Our starting design is a nanobody against the bacterial enzyme phosphoribosylformylglycinamidine synthase 2. The structures and changes in binding that follow are predictions, and none is measured. Numbering runs sequentially along each chain, not by an antibody scheme.

The target sequence: MKNDYSIGLTKISVPPTLLYSVIGKIRDVRKAVTMDAKRPKDLVYILGETRDELGGSEWFAQNGSVGSKVPQVNAKKAMKLYRALHRAITAGLVASCHDCSDGGLGVALAETAFAGGLGMHVDLKDVPYRGKKRNDYIMFSETASRFVVTIHPGNQRRFEKAMTGNVFAEIGFVSADGWFEVTGINGRLIVKDKINQLKEAWQKPLNF

The starting nanobody: EVQLVESGGGLVQAGGSLRLSCVASGITISDDWMAWYRQPPGNERDWVATIKPLGPSYADSVKGRFTVSRDNAKNTLYLQMNSLEPEDTATYYCWDEFYKIWGQGTLVTVSS

Computed backbone of the complex, before any changes:
């Protein structure tokens, strides 16, 4: 069962077990955050471990690599992460938050960037990953219960302390130059697009 | 005016040490992804080291011999180079990934 709904300015796709905790947190609407990148130099984090769960992914299906694994939900890990994220948001530590749903990390990063009208640079080498290490697997795996967040630099220490016990990593930064850039696991730039052009490319499939 | 200015280069014998500095003006580098590159005579620029808020990384050729660091109060990036070899001879450049700017370079010559 898919439980999608809006919480303040944030849309969260959660397992049924997490629904009760999310309902209890809706009342703190003043602490809600939107998904859009807010300002240059904000740090980009991934929350949650990425695995090679490729099944059903539209990206991998289009590229002939229909996945060997269907995404799995660990309700206890998901709840632990969600509680920590909620505490960090309530403490005012998080500038933006976007779930990694359809299209995986790559889509979540791009949407965060162009929703803010800002550029971004990400290094895939920094992404916590379990499985076959490939750029496309890291970018487009649909592992459940992950988030992209941005953090004002002054909040970094407090944010990381709040996330203790969860899988997370700083993977990039928000830029002012309007470029969306991804450095692959071998250190080479694999994506470099203007946010405007990227937004058009992302929106084009939605019109089919 | 936005600038990165390298200094500390010079002539040194193999096995010796140098400390390069890169002073930033017109910008604050404290949270930026910063890097050192080097350009050997007649060759392309090669990556040497990067420092991110989470810590540094190094090219295999310099690992264990070079240390990148920064002093936020002085708005300065450093490269400590130990156990220098003639192959380390190059012009060394400071790079700020956020602003996408280079310094002017400082020449390091390692004699055998």
């Amino acid at each position: 069962m898919k439980n999608d709904y809006s919480i303040g300015l944030t849309k969260i796709s959660v397992p049924p077990t997490l629904l009760y905790s999310v309902i209890g947190k809706i009342r703190d609407v003043r602490k809600a955050v939107t998904m859009d990148a807010k300002r240059p130099k904000d740090l980009v984090y991934i929350l949650g471990e990425t695995r090679d769960e490729l099944g059903g992914s539209e990206w991998f299906a289009q590229n002939g690599s229909v996945g060997s694994k269907v995404p799995q939900v660990n309700a206890k890990k998901a709840m632990k992460l969600y509680r920590a994220l909620h505490r960090a948001i309530t403490a005012g530590l998080v500038a933006s938050c976007h779930d990694c749903s359809d299209g995986g990390l790559g889509v979540a990063l791009a949407e965060t960037a162009f929703a803010g009208g800002l550029g971004m640079h990400v290094d895939l080498k920094d992404v916590p990953y379990r499985g076959k290490k490939r750029n496309d697997y890291i970018m487009f795996s649909e592992t459940a219960s992950r988030f992209v967040v941005t953090i004002h630099p002054g909040n970094q220490r407090r944010f990381e302390k709040a996330m203790t016990g969860n899988v997370f990593a700083e993977i990039g930064f928000v830029s002012a130059d309007g470029w969306f850039e991804v450095t692959g696991i071998n250190g080479r730039l694999i994506v470099k697009d203007k946010i405007n052009q990227l937004k058009e490319a992302w929106q084009k499939p939605l019109n089919f | 005016e936005v600038q990165l200015v390298e200094s500390g280069g010079g002539l040194v014998q193999a096995g010796g040490s140098l400390r390069l500095s890169c002073v930033a003006s017109g910008i604050t580098i404290s949270d930026d992804w910063m890097a050192w590159y080097r350009q050997p005579p007649g060759n392309e620029r090669d990556w040497v080291a990067t420092i991110k808020p989470l810590g540094p990384s190094y090219a295999d050729s310099v690992k264990g011999r070079f240390t990148v660091s920064r002093d936020n109060a002085k708005n300065t990036l450093y490269l400590q180079m130990n156990s220098l070899e003639p192959e380390d001879t190059a012009t060394y450049y400071c790079w700020d990934e956020f602003y996408k700017i280079w310094g002017q370079g400082t020449l390091v010559t390692v004699s055998s």

The nanobody sits against a group of target strands and their neighboring helices. In CDR1, Thr28 and Asp32 engage the target's Lys41, while Trp33 lies across Asp123, His121 and the stretch from Ile171 to Phe173. In CDR2, Lys52 pairs with the target's Asp123 and Asp126. CDR3 brings Phe98 and Tyr99 up to Lys41, and Lys100 to the target's Asp177 and Glu181. Each trial is compared with the parent, the best design so far.

## Trial 1: F98L

With F98L, the modelled interface deteriorates sharply. In the parent, Phe98 rests against the target's Pro40, Lys41, Phe173 and Ser175. With leucine, the complex cannot be placed reliably, so we can only infer that the broad ring helps seat CDR3. We keep the parent.

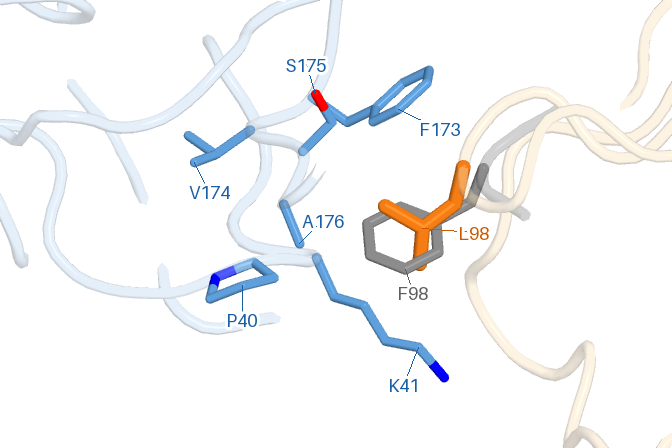
F98L near the target's Pro40, Lys41, Phe173 and Ser175, with the old side chain gray, the new one orange and target residues blue. Only one of the repeated predictions is pictured each time, with dashes for its possible hydrogen bonds; some don't hold up in repeat predictions, and the text doesn't count them.

## Trial 2: D31Y

D31Y, in CDR1, is favored by the calculation. Both aspartate and tyrosine touch Pro153, in a target helix. The partner is unchanged, but an aromatic face may cover the proline ring better than a small carboxylate does. Tyr31 is carried forward.

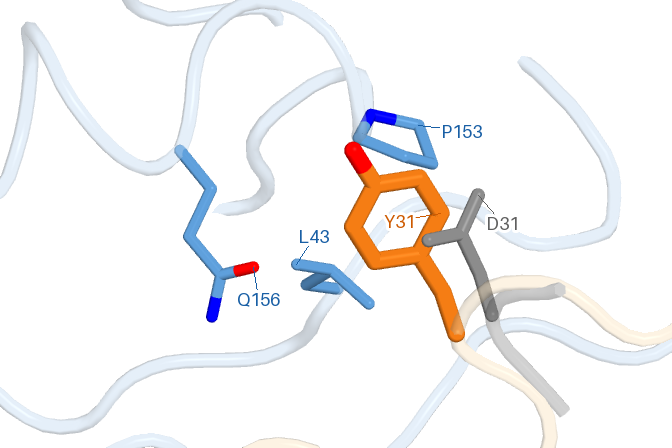
D31Y beside the target's Leu43, Pro153 and Gln156.

## Trial 3: S30K+E97L

S30K+E97L makes the modelled interaction stronger. Position 30 has no lasting target contact either way. In CDR3, Glu97 hydrogen-bonds to the target's His121 and touches Phe173, but lies near the like-charged Glu181. Leucine gives up His121, keeps Phe173 and removes that charge, plausibly a good trade.

Nearby, Trp33 shifts from the target's His121 to Glu170, Pro53 moves from Glu170 to Leu43, Leu54 reaches Gln156, and Lys52 loses its Asp123 salt bridge. We cannot divide the credit, and both replacements enter the parent.

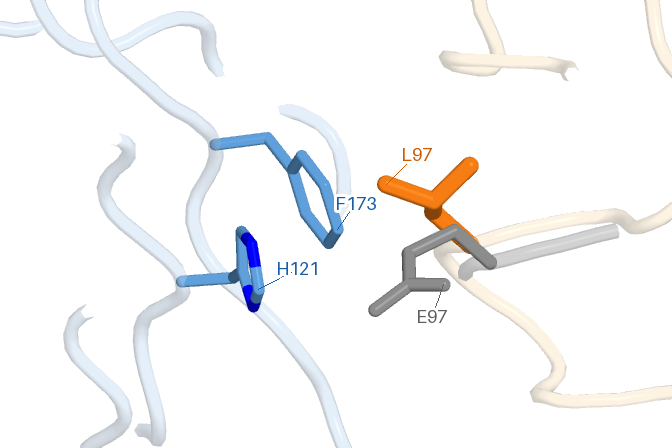
E97L with the target's His121 and Phe173.

## Trial 4: G55S

The modelled interface improves with G55S. Neither residue at this CDR2 position holds a contact with the target, so contacts do not explain the gain. Serine, less flexible than glycine, may steady the loop. It joins the parent.

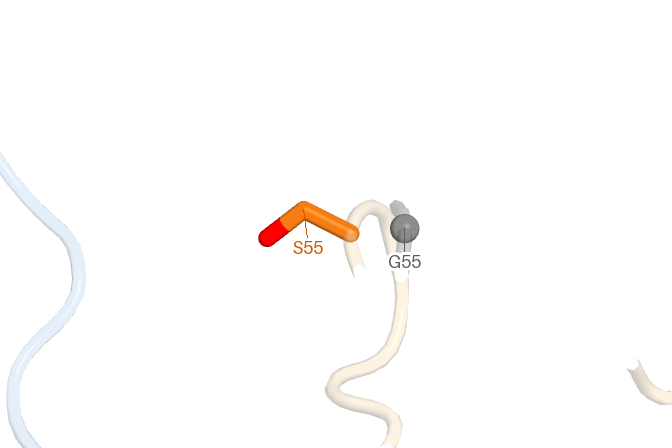
G55S, with no target residue near enough to draw.

## Trial 5: F98W+Y99W

F98W+Y99W is expected to hurt. Trp98 retains the partners of Phe98, but Trp99 loses the hydrogen bond and packing that tyrosine makes with the target's Lys41. New framework contacts do not compensate: Glu44 and Asp46 pair with the target's Arg188, and Tyr37 bonds to its Gly187 backbone. The loss at Lys41 is a plausible cause, though not isolated. The parent stands.

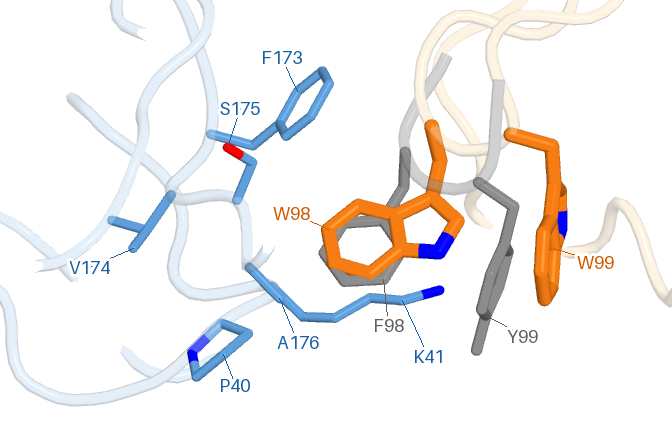
F98W+Y99W near the target's Pro40, Lys41, Phe173 and Ser175.

## Trial 6: Y31D

The reversion Y31D leaves the modelled interaction about level. Aspartate touches the target's Pro153, just as tyrosine does. The earlier advantage of tyrosine apparently depends on the surrounding design, which should temper our explanation from trial 2. Tyr31 stays.

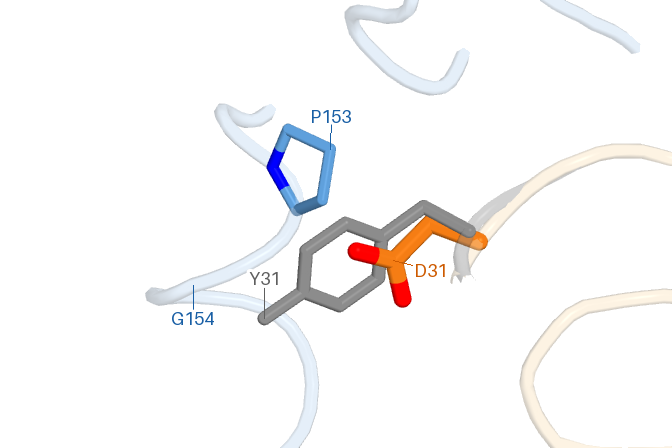
Y31D next to the target's Pro153 and Gly154.

## Trial 7: Y31K

Y31K is inferior by the score. Lysine trades packing against the target's Pro153 for a hydrogen bond to its backbone. An exposed bond from a flexible side chain may be worth less than the lost contact. We retain tyrosine.

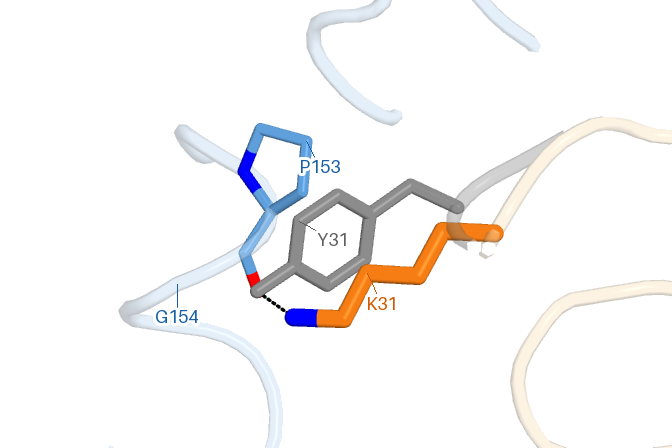
Y31K alongside the target's Pro153 and Gly154.

## Trial 8: L97P+Y99A

With L97P+Y99A, the modelled interaction gets weaker. Pro97 still meets the target's Phe173, but Ala99 has neither the reach nor the hydroxyl to engage Lys41. That loss, proline's constraint on the CDR3 backbone, or both could be responsible. Neither replacement is kept.

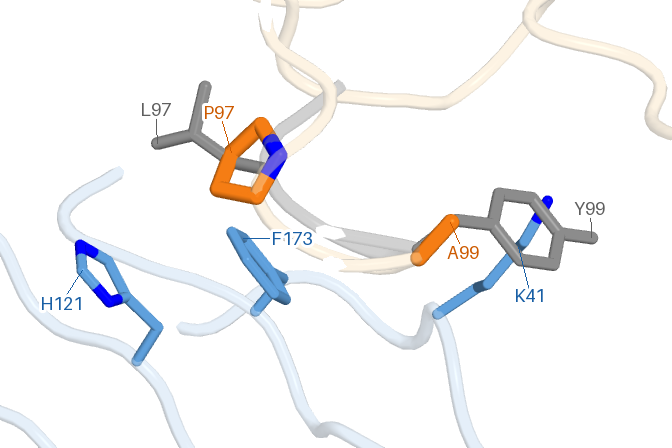
L97P+Y99A with the target's Lys41, His121 and Phe173.

## Trial 9: P53N+Y99N

For P53N+Y99N, the calculation sees essentially no difference. Pro53 touches only the target's Leu43. Asparagine keeps that contact and adds hydrogen bonds to Gln156 and the Pro153 backbone, while its own backbone bonds to Glu170. Tyr31 also reaches the target's Gly154. Asn99, however, lets go of Lys41. A gain in CDR2 may be cancelling a loss in CDR3, and the parent stays.

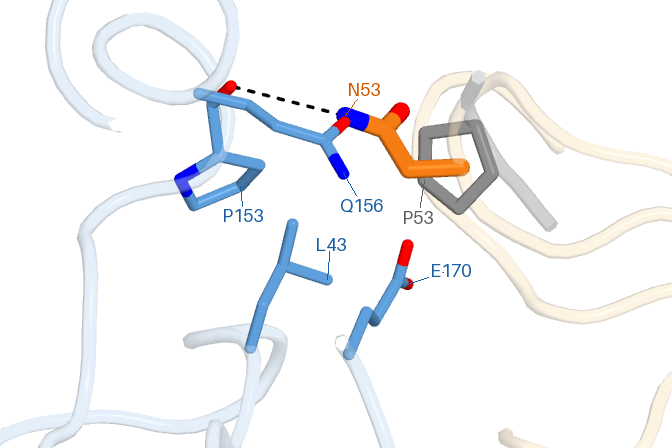
P53N among the target's Leu43, Pro153, Gln156 and Glu170.

## Trial 10: Y31A

Y31A is disfavored by the calculation. Alanine still touches the target's Pro153, but a methyl group presumably covers less of it than tyrosine or even aspartate. The parent is unchanged.

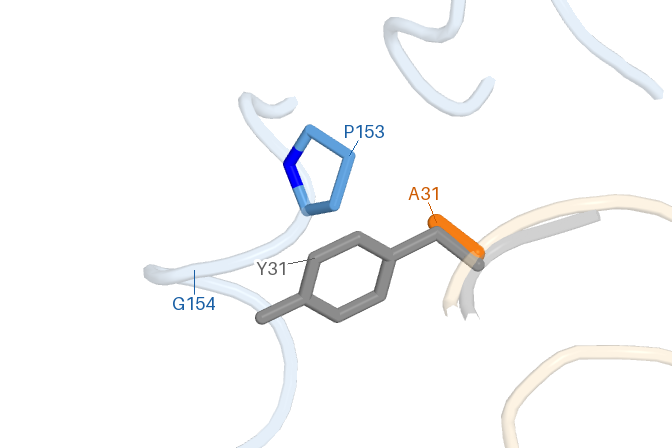
Y31A by the target's Pro153 and Gly154.

## Trial 11: K52R

K52R is expected neither to help nor to hurt. Arginine reproduces the lysine's salt bridge to the target's Asp126, its packing against Glu170 and its hydrogen bond to that residue's backbone. Either long, positive side chain seems to suit this acidic patch. We stay with Lys52.

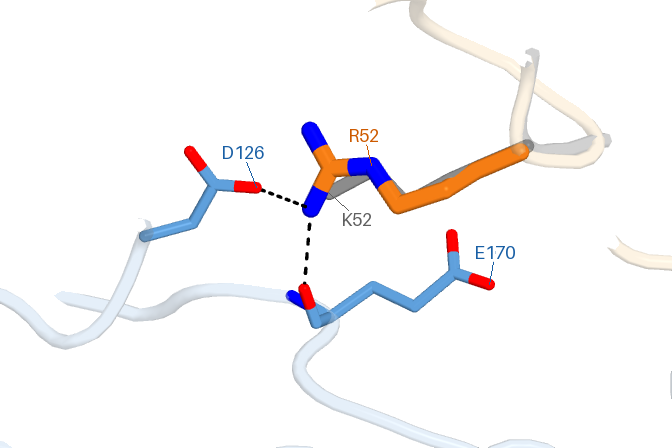
K52R with the target's Asp126 and Glu170.

## Trial 12: S55G+L97A

The modelled interface deteriorates under S55G+L97A. Position 55 remains out of contact, and Ala97 still touches the target's Phe173, with a smaller side chain. Both Trp33 and Lys52 lose their packing against the target's Glu170, and Lys52 its hydrogen bond there. This fits a supporting role for Ser55, though alanine may share the blame. Both replacements are dropped.

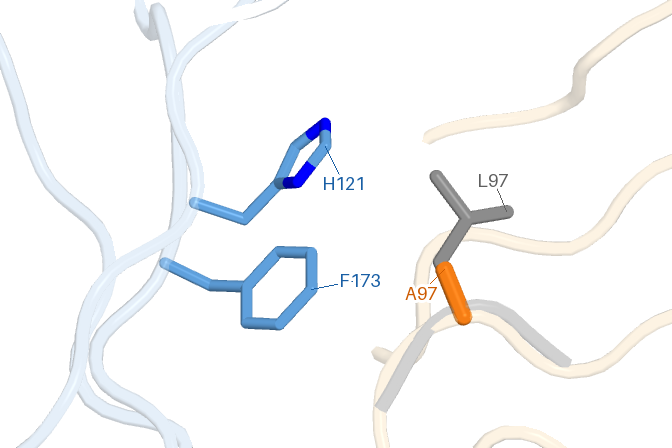
L97A near the target's His121 and Phe173.

## Trial 13: F98L

On the present parent, F98L gives a weaker modelled interaction. Leucine keeps the target's Lys41, Phe173 and Ser175 but misses Pro40, and the neighboring Tyr99 loses its hydrogen bond to Lys41. The ring appears both to span this site and to position its neighbor. Phe98 remains.

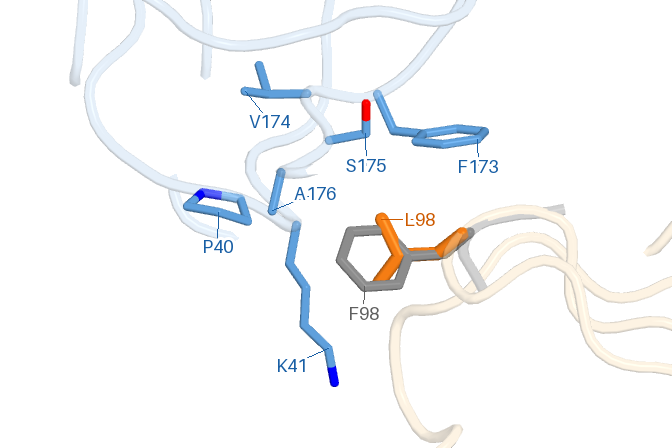
F98L against the target's Pro40, Lys41, Phe173 and Ser175.

## Trial 14: L97F

L97F comes out about even by the score. Phenylalanine keeps the target's Phe173 and adds His121, which Trp33 also regains. The extra contacts bring no clear predicted benefit, suggesting that leucine supplies enough hydrophobic surface. We keep it.

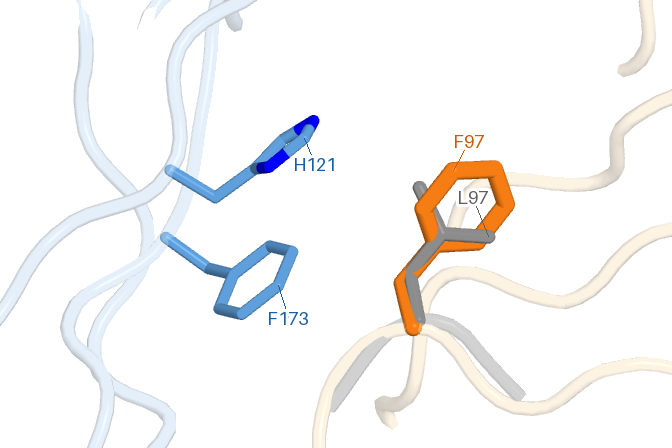
L97F beside the target's His121 and Phe173.

## Trial 15: F98V

F98V is expected to hurt. Of the ring's target partners, the short, branched valine retains only Phe173, and Tyr99 comes away from Lys41 altogether. As with leucine, a smaller side chain seems to unsettle both positions. The parent stands.

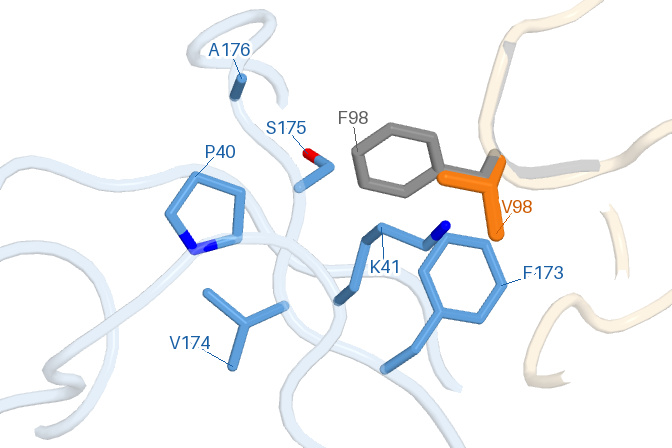
F98V near the target's Pro40, Lys41, Phe173 and Ser175.

## Trial 16: D32N

The modelled interface holds steady with D32N. In CDR1, the salt bridge to the target's Lys41 becomes a hydrogen bond, so a polar partner seems sufficient without the charge. Asp32 is retained.

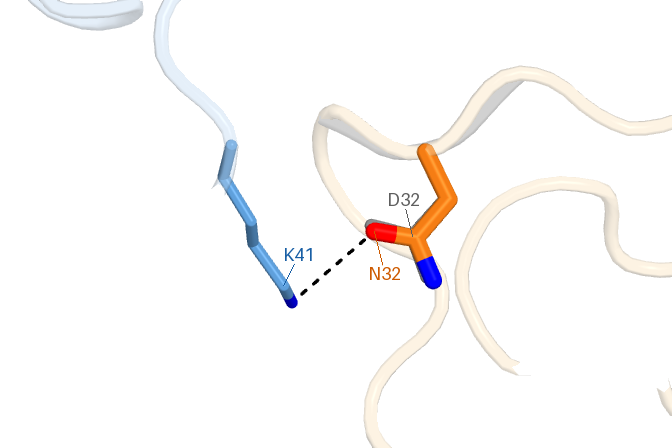
D32N facing the target's Lys41.

## Trial 17: Y31N+L54F

Y31N+L54F is strongly disfavored by the calculation. Asn31 no longer holds the target's Pro153. Leu54 lies along the same helix, against Gln156, Arg157 and Glu160, whereas phenylalanine keeps only Glu160. Pro53 also loses the target's Leu43. The grip on this helix appears to loosen at both positions, and we cannot say which matters more. Neither replacement is adopted.

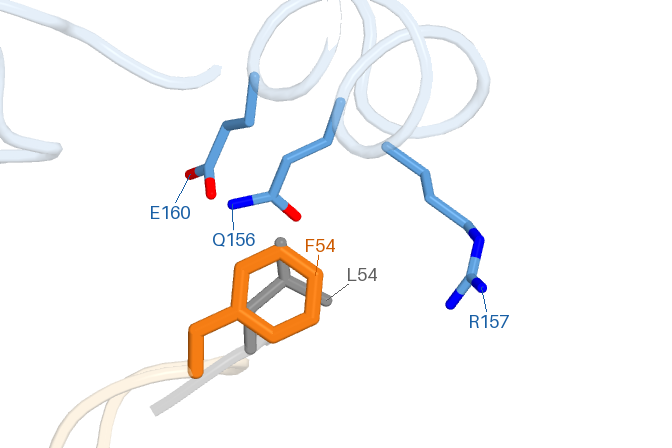
L54F with the target's Gln156, Arg157 and Glu160.

## The resulting design

The best design is the parent formed in trial 4, carrying S30K+D31Y+G55S+E97L. It is far superior to the start by the score, and its interface is predicted with confidence.

Its sequence: EVQLVESGGGLVQAGGSLRLSCVASGITIKYDWMAWYRQPPGNERDWVATIKPLSPSYADSVKGRFTVSRDNAKNTLYLQMNSLEPEDTATYYCWDLFYKIWGQGTLVTVSS

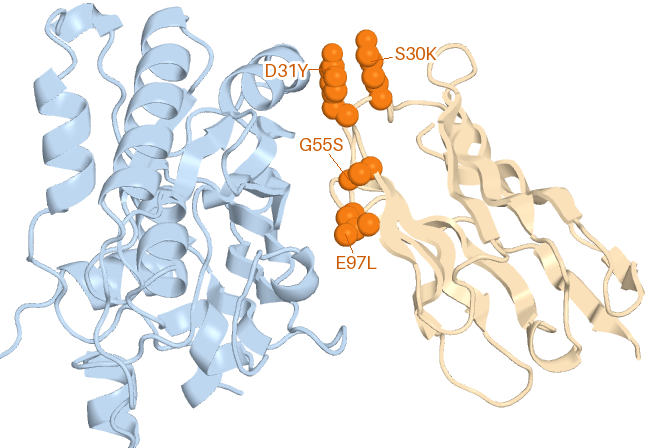
The final complex, with the target pale blue, the binder pale orange and side chains that differ from the start as orange spheres.

So what does this target want? The predictions favor phenylalanine at binder position 98, spanning the target's Pro40, Lys41, Phe173 and Ser175, with Tyr99 and a polar Asp or Asn at 32 engaging Lys41. They favor Leu or Phe at 97 against Phe173, Lys or Arg at 52 toward Asp126, and serine over glycine at 55. Along the target's helix, the favored arrangement has Tyr or Asp at 31 against Pro153 and leucine at 54, though the latter is never varied alone. Thr28, Trp33 and Lys100 also carry the modelled interface, but are untested.

The predictions argue against smaller aliphatic residues at 98, Lys or Ala at 31, and combinations that loosen the hold on the helix. Giving up Tyr99's contact with Lys41 never accompanies a predicted gain, even when new contacts appear elsewhere.